# Mutations in a nanobody directed at a SPOR domain

The nanobody covered a surface of helices and adjoining strands on a SPOR domain-containing protein from a Peptococcaceae bacterium. All structures and binding effects were computed, not measured, and may be mistaken.

Target: MADWINGPCFYVSCVDGDKFVLLAGPFRTHQEALDLVDKAAKLACKLDRKAAFYSFGTVKMADGHKQGILNKYLGV

Starting nanobody: QVQLVESGGGLVQAGGSLRLSCVVSGSVSSSVRHGWYRQAPGKQRELVAAIIFDEFTGYVDSVKGRFTISKDNAKKTVYLQMNSLKPEDTADYFCNLQLLYSFSGGVWGQGTQVTVSS

The two are predicted to dock like this:
């Protein structure tokens, strides 16, 4: 995996029932994540109709070693 | 200020149909979830159906294929079409509007009673 962030970073996230999911990221700034929340949430709904029940938002993480599950589809 | 007013509840025989309406007043952003919840006596309120981004719908398993949520943006109204009603569907039905990216509790209507007799 490339383009890791060592240190605090931001993701687009959602809560899938009791499971926390990283949809897009990592991003170095909160604004980068905020700019993609709508697009990521709409894509999640296209891929999983149960996403209509999910809570979407952003999250700050201690590091950015995980890739958001929708990164490839979002071109990030 | 956003207000929600439900209507369309009533008494219906098993197998029958009802259409619930939820009229939305005030200004609402496009990043919202409209939901129908229900609460039977002695039970917790449960989400039944939701529509987000005016397009994507979701349903709990017990109502799939029987209930349809829809939205008419011109009338600022969210509908719940309930077909093939069962006594188990008896409950107070509540319309809810929630901002997708906020932890506020959202806006609730006063509810409309649906009673399904056998």
């Amino acid at each position: 995996m490339a383009d890791w962030i060592n240190g605090p970073c931001f993701y687009v996230s959602c809560v899938d029932g009791d499971k926390f999911v990283l949809l897009a990221g990592p991003f170095r700034t909160h604004q980068e994540a905020l700019d993609l929340v709508d697009k990521a949430a709409k894509l999640a709904c296209k891929l999983d109709r149960k996403a209509a029940f999910y809570s979407f938002g952003t999250v700050k993480m201690a590091d950015g070693h995980k890739q958001g599950i929708l990164n490839k589809y979002l071109g990030v | 200020q956003v207000q929600l007013v439900e209507s369309g509840g009533g008494l219906v025989q098993a197998g029958g149909s009802l259409r619930l309406s939820c009229v939305v007043s005030g200004s609402v952003s496009s990043s919202v979830r409209h939901g129908w919840y229900r609460q039977a006596p002695g039970k917790q309120r449960e989400l039944v159906a939701a529509i987000i981004f005016d397009e994507f719908t979701g349903y709990v398993d017990s109502v799939k294929g029987r209930f349809t949520i829809s939205k008419d943006n011109a009338k600022k109204t969210v509908y719940l079409q309930m077909n093939s009603l069962k006594p188990e569907d008896t409950a107070d039905y509540f319309c809810n509007l929630q901002l997708l990216y906020s932890f506020s509790g959202g806006v609730w209507g006063q509810g409309t009673q649906v009673t399904v007799s056998s």

Numbering is sequential along each chain, following no antibody scheme. Each trial mutated the binder and was compared with the reference, the best design up to that point.

## 1. Positions 53, 56 and 59

Isoleucine in place of Phe53, tyrosine in place of Phe56 and arginine in place of Tyr59 came out behind in the prediction. Both CDR2 phenylalanines had rested on the target's helix around Cys45. The variant could not be placed reliably, leaving the cause unresolved.

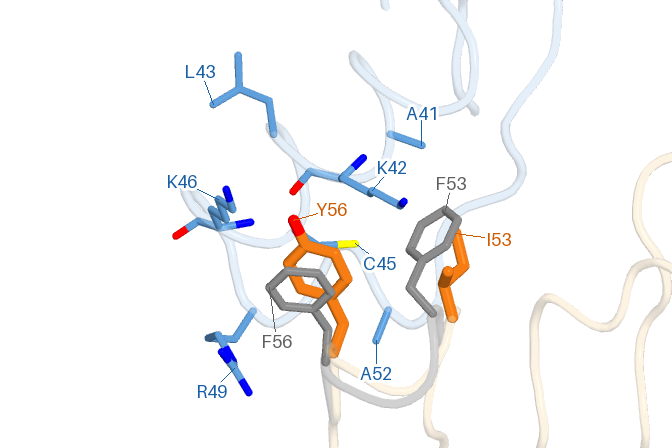
Mutations Phe53Ile and Phe56Tyr, overlaid on the earlier pose near target Lys42, Cys45 and Lys46, with old side chains gray, new ones orange and target residues blue. Dashes in these pictures mark polar contacts in a single prediction; the text counts only contacts that most of the models share.

## 2. Positions 31 and 50

Threonine in place of Ser31 and lysine in place of Ala50 were predicted to be deleterious. The binding mode became uncertain. Ala50 had met the target's Phe53, where a long, charged side chain may fit poorly.

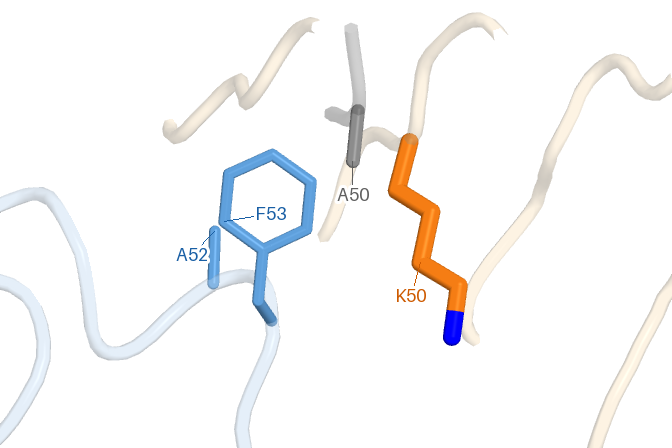
Ala50Lys beside target Ala52 and Phe53.

## 3. Positions 50, 59 and 99

With isoleucine in place of Ala50, methionine in place of Tyr59 and arginine in place of Leu99, predicted affinity was higher. Ile50 reached the target's Ala52 as well as Phe53, plausibly burying more nonpolar surface, while the other new residues made little contact. Binder Leu100 gained the target's Phe56, and binder Ile52 lost its Cys45. This became the reference.

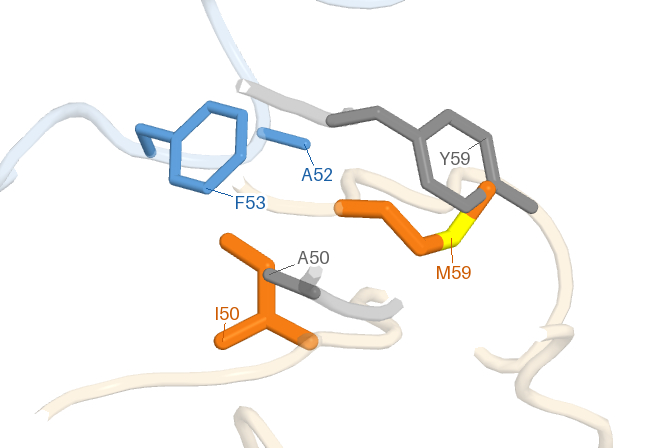
Ala50Ile and Tyr59Met near target Ala52 and Phe53.

## 4. Positions 50, 58 and 100

Tyrosine in place of Ile50, methionine in place of Gly58 and isoleucine in place of Leu100 were far inferior by the score. No dependable arrangement emerged. Positions 50 and 58 both bordered the target's Phe53, so enlarging them may have caused crowding.

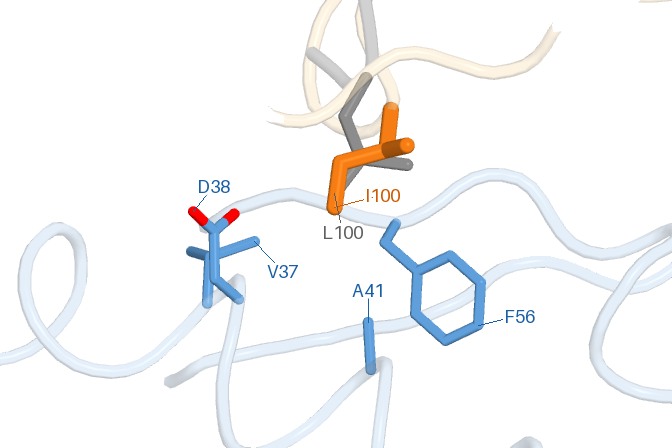
Leu100Ile near target Val37, Asp38, Ala41 and Phe56.

## 5. Positions 53 and 101

Aspartate in place of Phe53 and leucine in place of Tyr101 were predicted to destabilize the complex greatly. The old rings had lain against the target's Asp38 and Val37, respectively. The variant's placement was doubtful, but a carboxylate near Asp38 could be repelled.

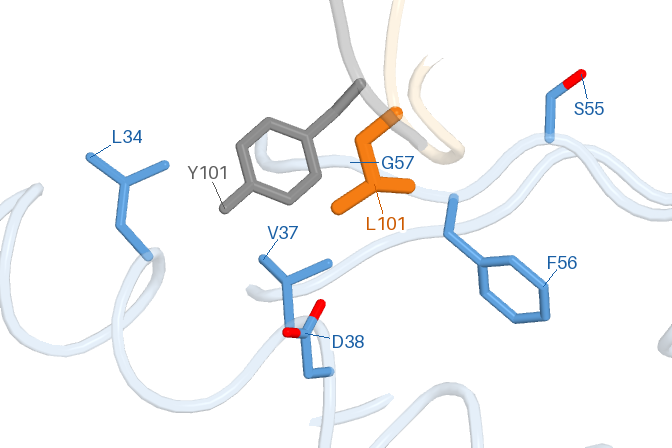
Tyr101Leu, overlaid on the earlier pose near target Leu34, Val37 and Phe56.

## 6. Positions 50, 58 and 101

Phenylalanine in place of Ile50, leucine in place of Gly58 and isoleucine in place of Tyr101 came out far behind in the prediction. As in trial 4, added bulk around the target's Phe53 coincided with an unreliable model, although losing the tyrosine's contact with target Val37 may also have mattered.

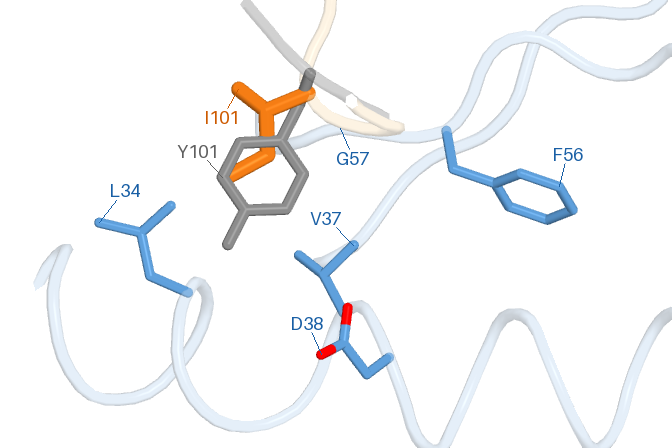
Tyr101Ile near target Leu34, Val37 and Phe56.

## 7. Positions 53, 56 and 58

Predicted affinity was much lower with leucine in place of Phe53, tryptophan in place of Phe56 and arginine in place of Gly58. Both rings that had covered the target's helix changed together, and without a trustworthy structure their effects could not be separated.

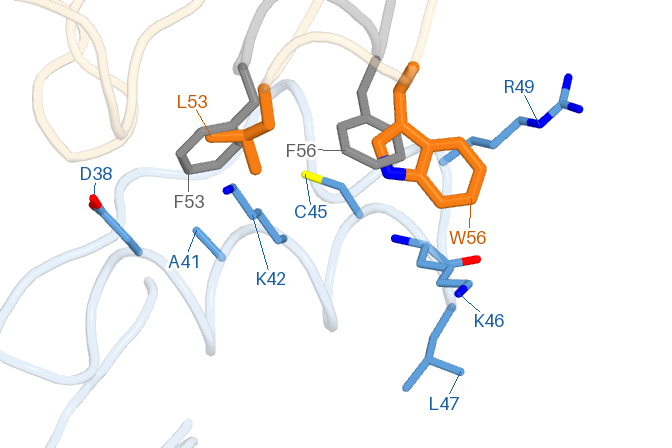
Phe53Leu and Phe56Trp near target Ala41, Lys42, Cys45 and Lys46.

## 8. Positions 50 and 101

Alanine in place of Ile50 and glycine in place of Tyr101 were predicted to stabilize the complex greatly. Position 101 exchanged side-chain contact with the target's Val37 for a backbone-to-backbone hydrogen bond with its Phe56, and binder Phe103 settled against target Val15 and Ser55. Glycine's small size and flexibility may have let CDR3 approach the strand.

The restored Ala50 kept the target's Phe53 but gave up Ala52, and binder Arg33 shifted a backbone hydrogen bond from target Ala52 to Phe53. Both mutations were carried forward.

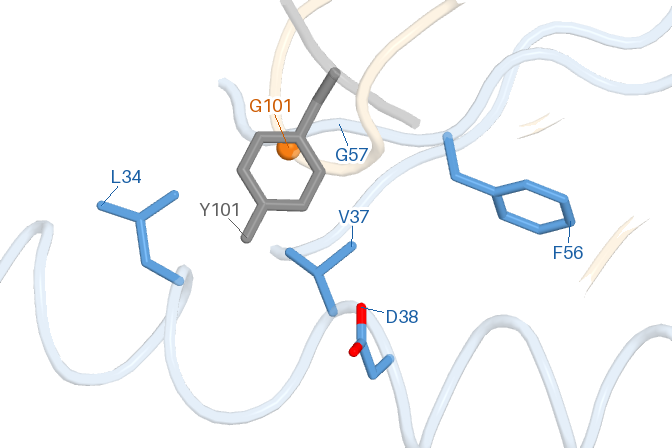
Tyr101Gly near target Val37, Phe56 and Gly57.

## 9. Positions 53, 56 and 103

Glycine in place of Phe53, proline in place of Phe56 and tyrosine in place of Phe103 were predicted to be strongly deleterious. No credible complex resulted. Removing both CDR2 rings plausibly stripped away the helix contacts, obscuring any effect of Tyr103 on the strands.

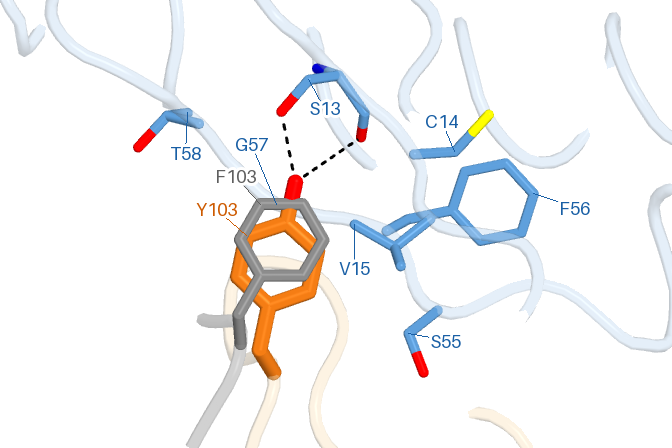
Phe103Tyr near target Ser13, Cys14, Val15 and Gly57.

## 10. Positions 33 and 53

The variant with aspartate in place of Arg33 and leucine in place of Phe53 was far inferior by the score. Its orientation was uncertain. Aspartate could not replace arginine as a hydrogen-bond donor to the backbone of target Phe53, and leucine offered the helix less surface.

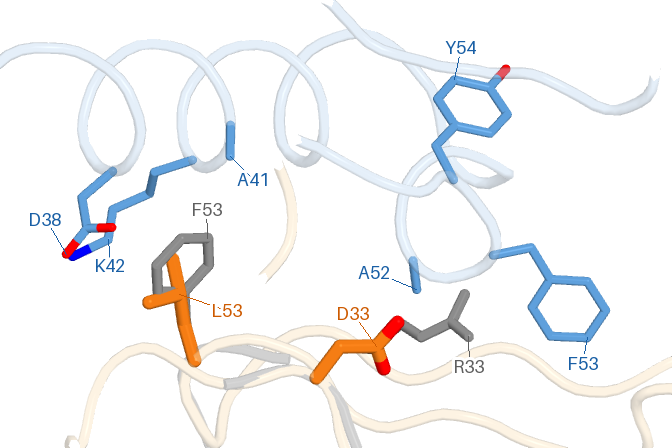
Arg33Asp and Phe53Leu, overlaid on the earlier pose near target Asp38, Lys42 and Phe53.

## 11. Positions 29 and 58

Threonine in place of Ser29 and asparagine in place of Gly58 came out ahead in the prediction. Asn58 lay against the target's Phe53, which glycine had only grazed. Position 29 made no lasting contact either way, making asparagine the likelier contributor. The pair entered the reference.

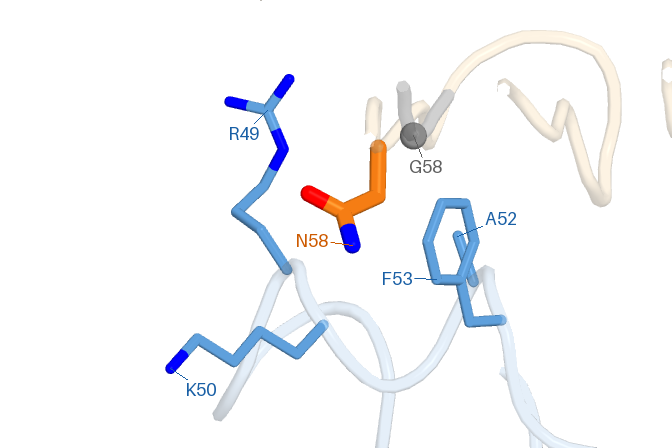
Gly58Asn near target Arg49, Lys50 and Phe53.

## 12. Positions 56, 57 and 100

Histidine in place of Phe56, valine in place of Thr57 and phenylalanine in place of Leu100 lowered predicted affinity sharply. The model was inconclusive. Thr57 had hydrogen-bonded to the target's Arg49, and valine lacks its hydroxyl; histidine also presented a more polar ring to target Cys45.

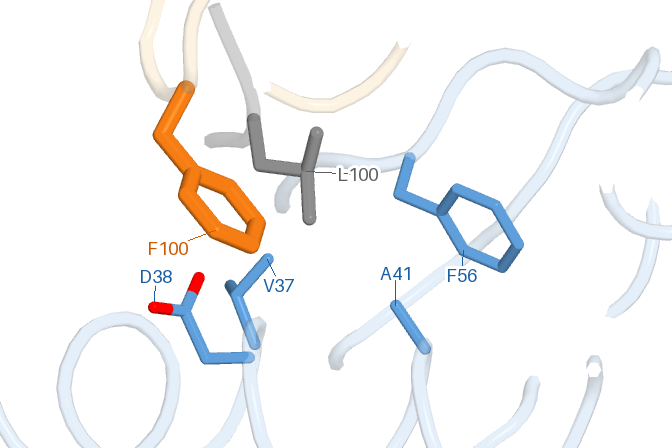
Leu100Phe, overlaid on the earlier pose near target Val37, Ala41 and Phe56.

## 13. Positions 52, 58 and 98

Valine in place of Ile52, tryptophan in place of Asn58 and threonine in place of Gln98 were predicted to be highly destabilizing. The geometry was unreliable, but shorter side chains might have missed the target's Ala52 and Phe56, which Ile52 had touched, and its Ser55, which Gln98 had hydrogen-bonded.

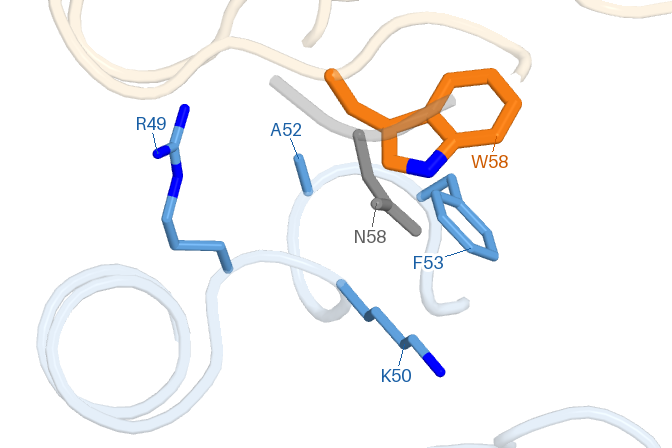
Asn58Trp near target Arg49, Lys50 and Phe53.

## 14. Positions 53 and 57

Tryptophan in place of Phe53 and phenylalanine in place of Thr57 fell far behind in the prediction. Trp53 retained the helix contacts, but Phe57 lost the hydrogen bonds to target Arg49, and binder Ile52 left target Phe56. These losses apparently outweighed a new backbone hydrogen bond between binder Ser102 and target Phe56.

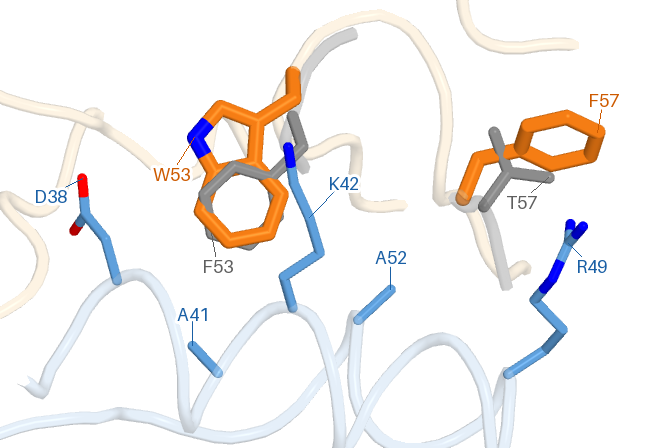
Phe53Trp and Thr57Phe near target Asp38, Lys42 and Arg49.

## 15. Positions 55 and 56

Tyrosine in place of Glu55 and tryptophan in place of Phe56 were predicted to be roughly neutral. Position 55 stayed clear of the target. Trp56 kept target Cys45 and Lys46 and added Arg49, while binder Val60 reached target Phe53. The larger ring seemed tolerated, but the reference was unchanged.

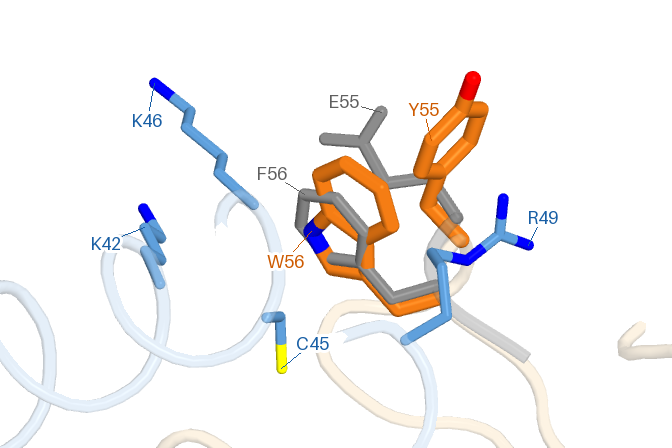
Glu55Tyr and Phe56Trp near target Cys45, Lys46 and Arg49.

## 16. Positions 34, 59 and 103

Tyrosines in place of His34, Met59 and Phe103 were predicted to be beneficial. Tyr103 preserved much of the ring's strand contact and added hydrogen bonds to target Ser13 and the backbone of Ser13, Cys14 and Gly57. Its hydroxyl offered the likeliest explanation, since Tyr34 and Tyr59 made little or no contact, although binder Val60 also gained target Phe53. All three were retained.

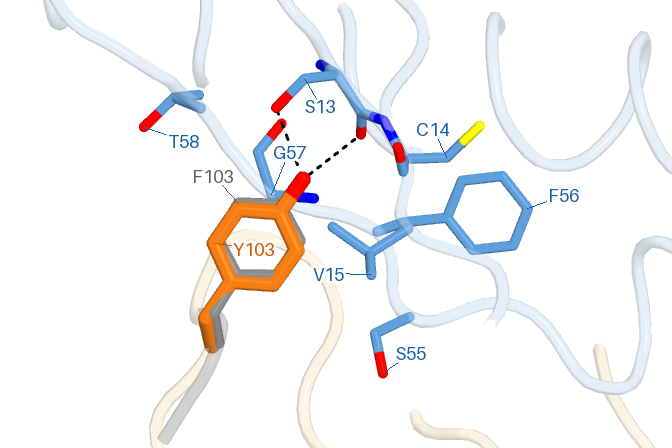
Phe103Tyr beside target Ser13, Cys14, Val15 and Gly57.

## 17. Positions 58, 59 and 99

Isoleucines in place of Asn58 and Tyr59, with valine in place of Arg99, were far inferior by the score. Ile58 traded the target's Arg49 for Ala52, while positions 59 and 99 remained peripheral. Binder Ala50 lost target Phe53 and binder Gln98 lost its hydrogen bond to target Ser55, suggesting a wider shift.

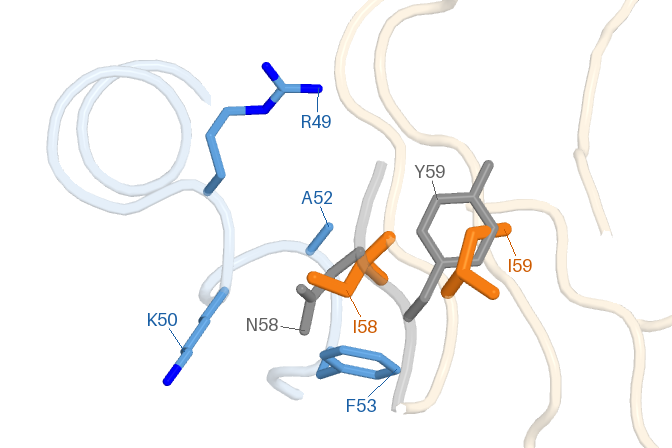
Asn58Ile and Tyr59Ile near target Arg49, Lys50, Ala52 and Phe53.

## What the predictions favored

The design from trial 16 was best overall, with a confidently modelled interface and a predicted affinity far above the start. It carried Thr29, Tyr34, Asn58, Arg99, Gly101 and Tyr103.

Final nanobody: QVQLVESGGGLVQAGGSLRLSCVVSGSVTSSVRYGWYRQAPGKQRELVAAIIFDEFTNYVDSVKGRFTISKDNAKKTVYLQMNSLKPEDTADYFCNLQRLGSYSGGVWGQGTQVTVSS

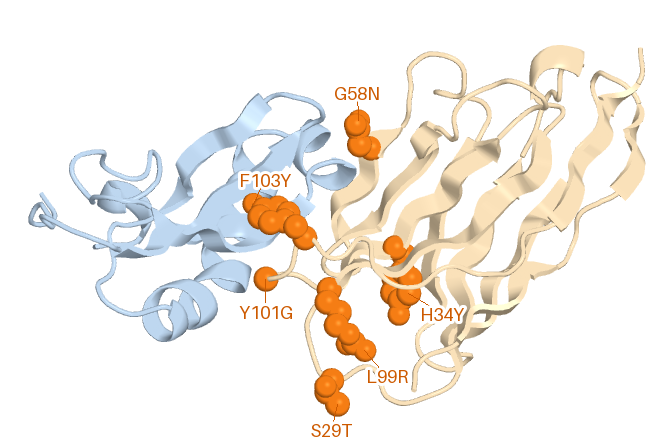
The final complex, with the target pale blue, the binder pale orange and side chains differing from the start as orange spheres.

On the target's helix, the predictions favored aromatic rings at binder positions 53 and 56, with tryptophan tolerated at 56. Around the target's Phe53 they favored compact residues, Ala50 and Asn58, supported by Leu47, Ile52 and Val60. Binder Arg33, Thr57 and Gln98 supplied hydrogen bonds worth preserving. Along the strands, the preferred binder combination was Leu100, a glycine at 101 for backbone pairing, and a tyrosine at 103 for both packing and hydrogen bonding.

Variants that replaced binder Phe53 or Thr57, put lysine or an aromatic ring at 50, or put bulky residues at 58 all fared worse in the prediction. Those changes are the ones to avoid, though each was tested only alongside others.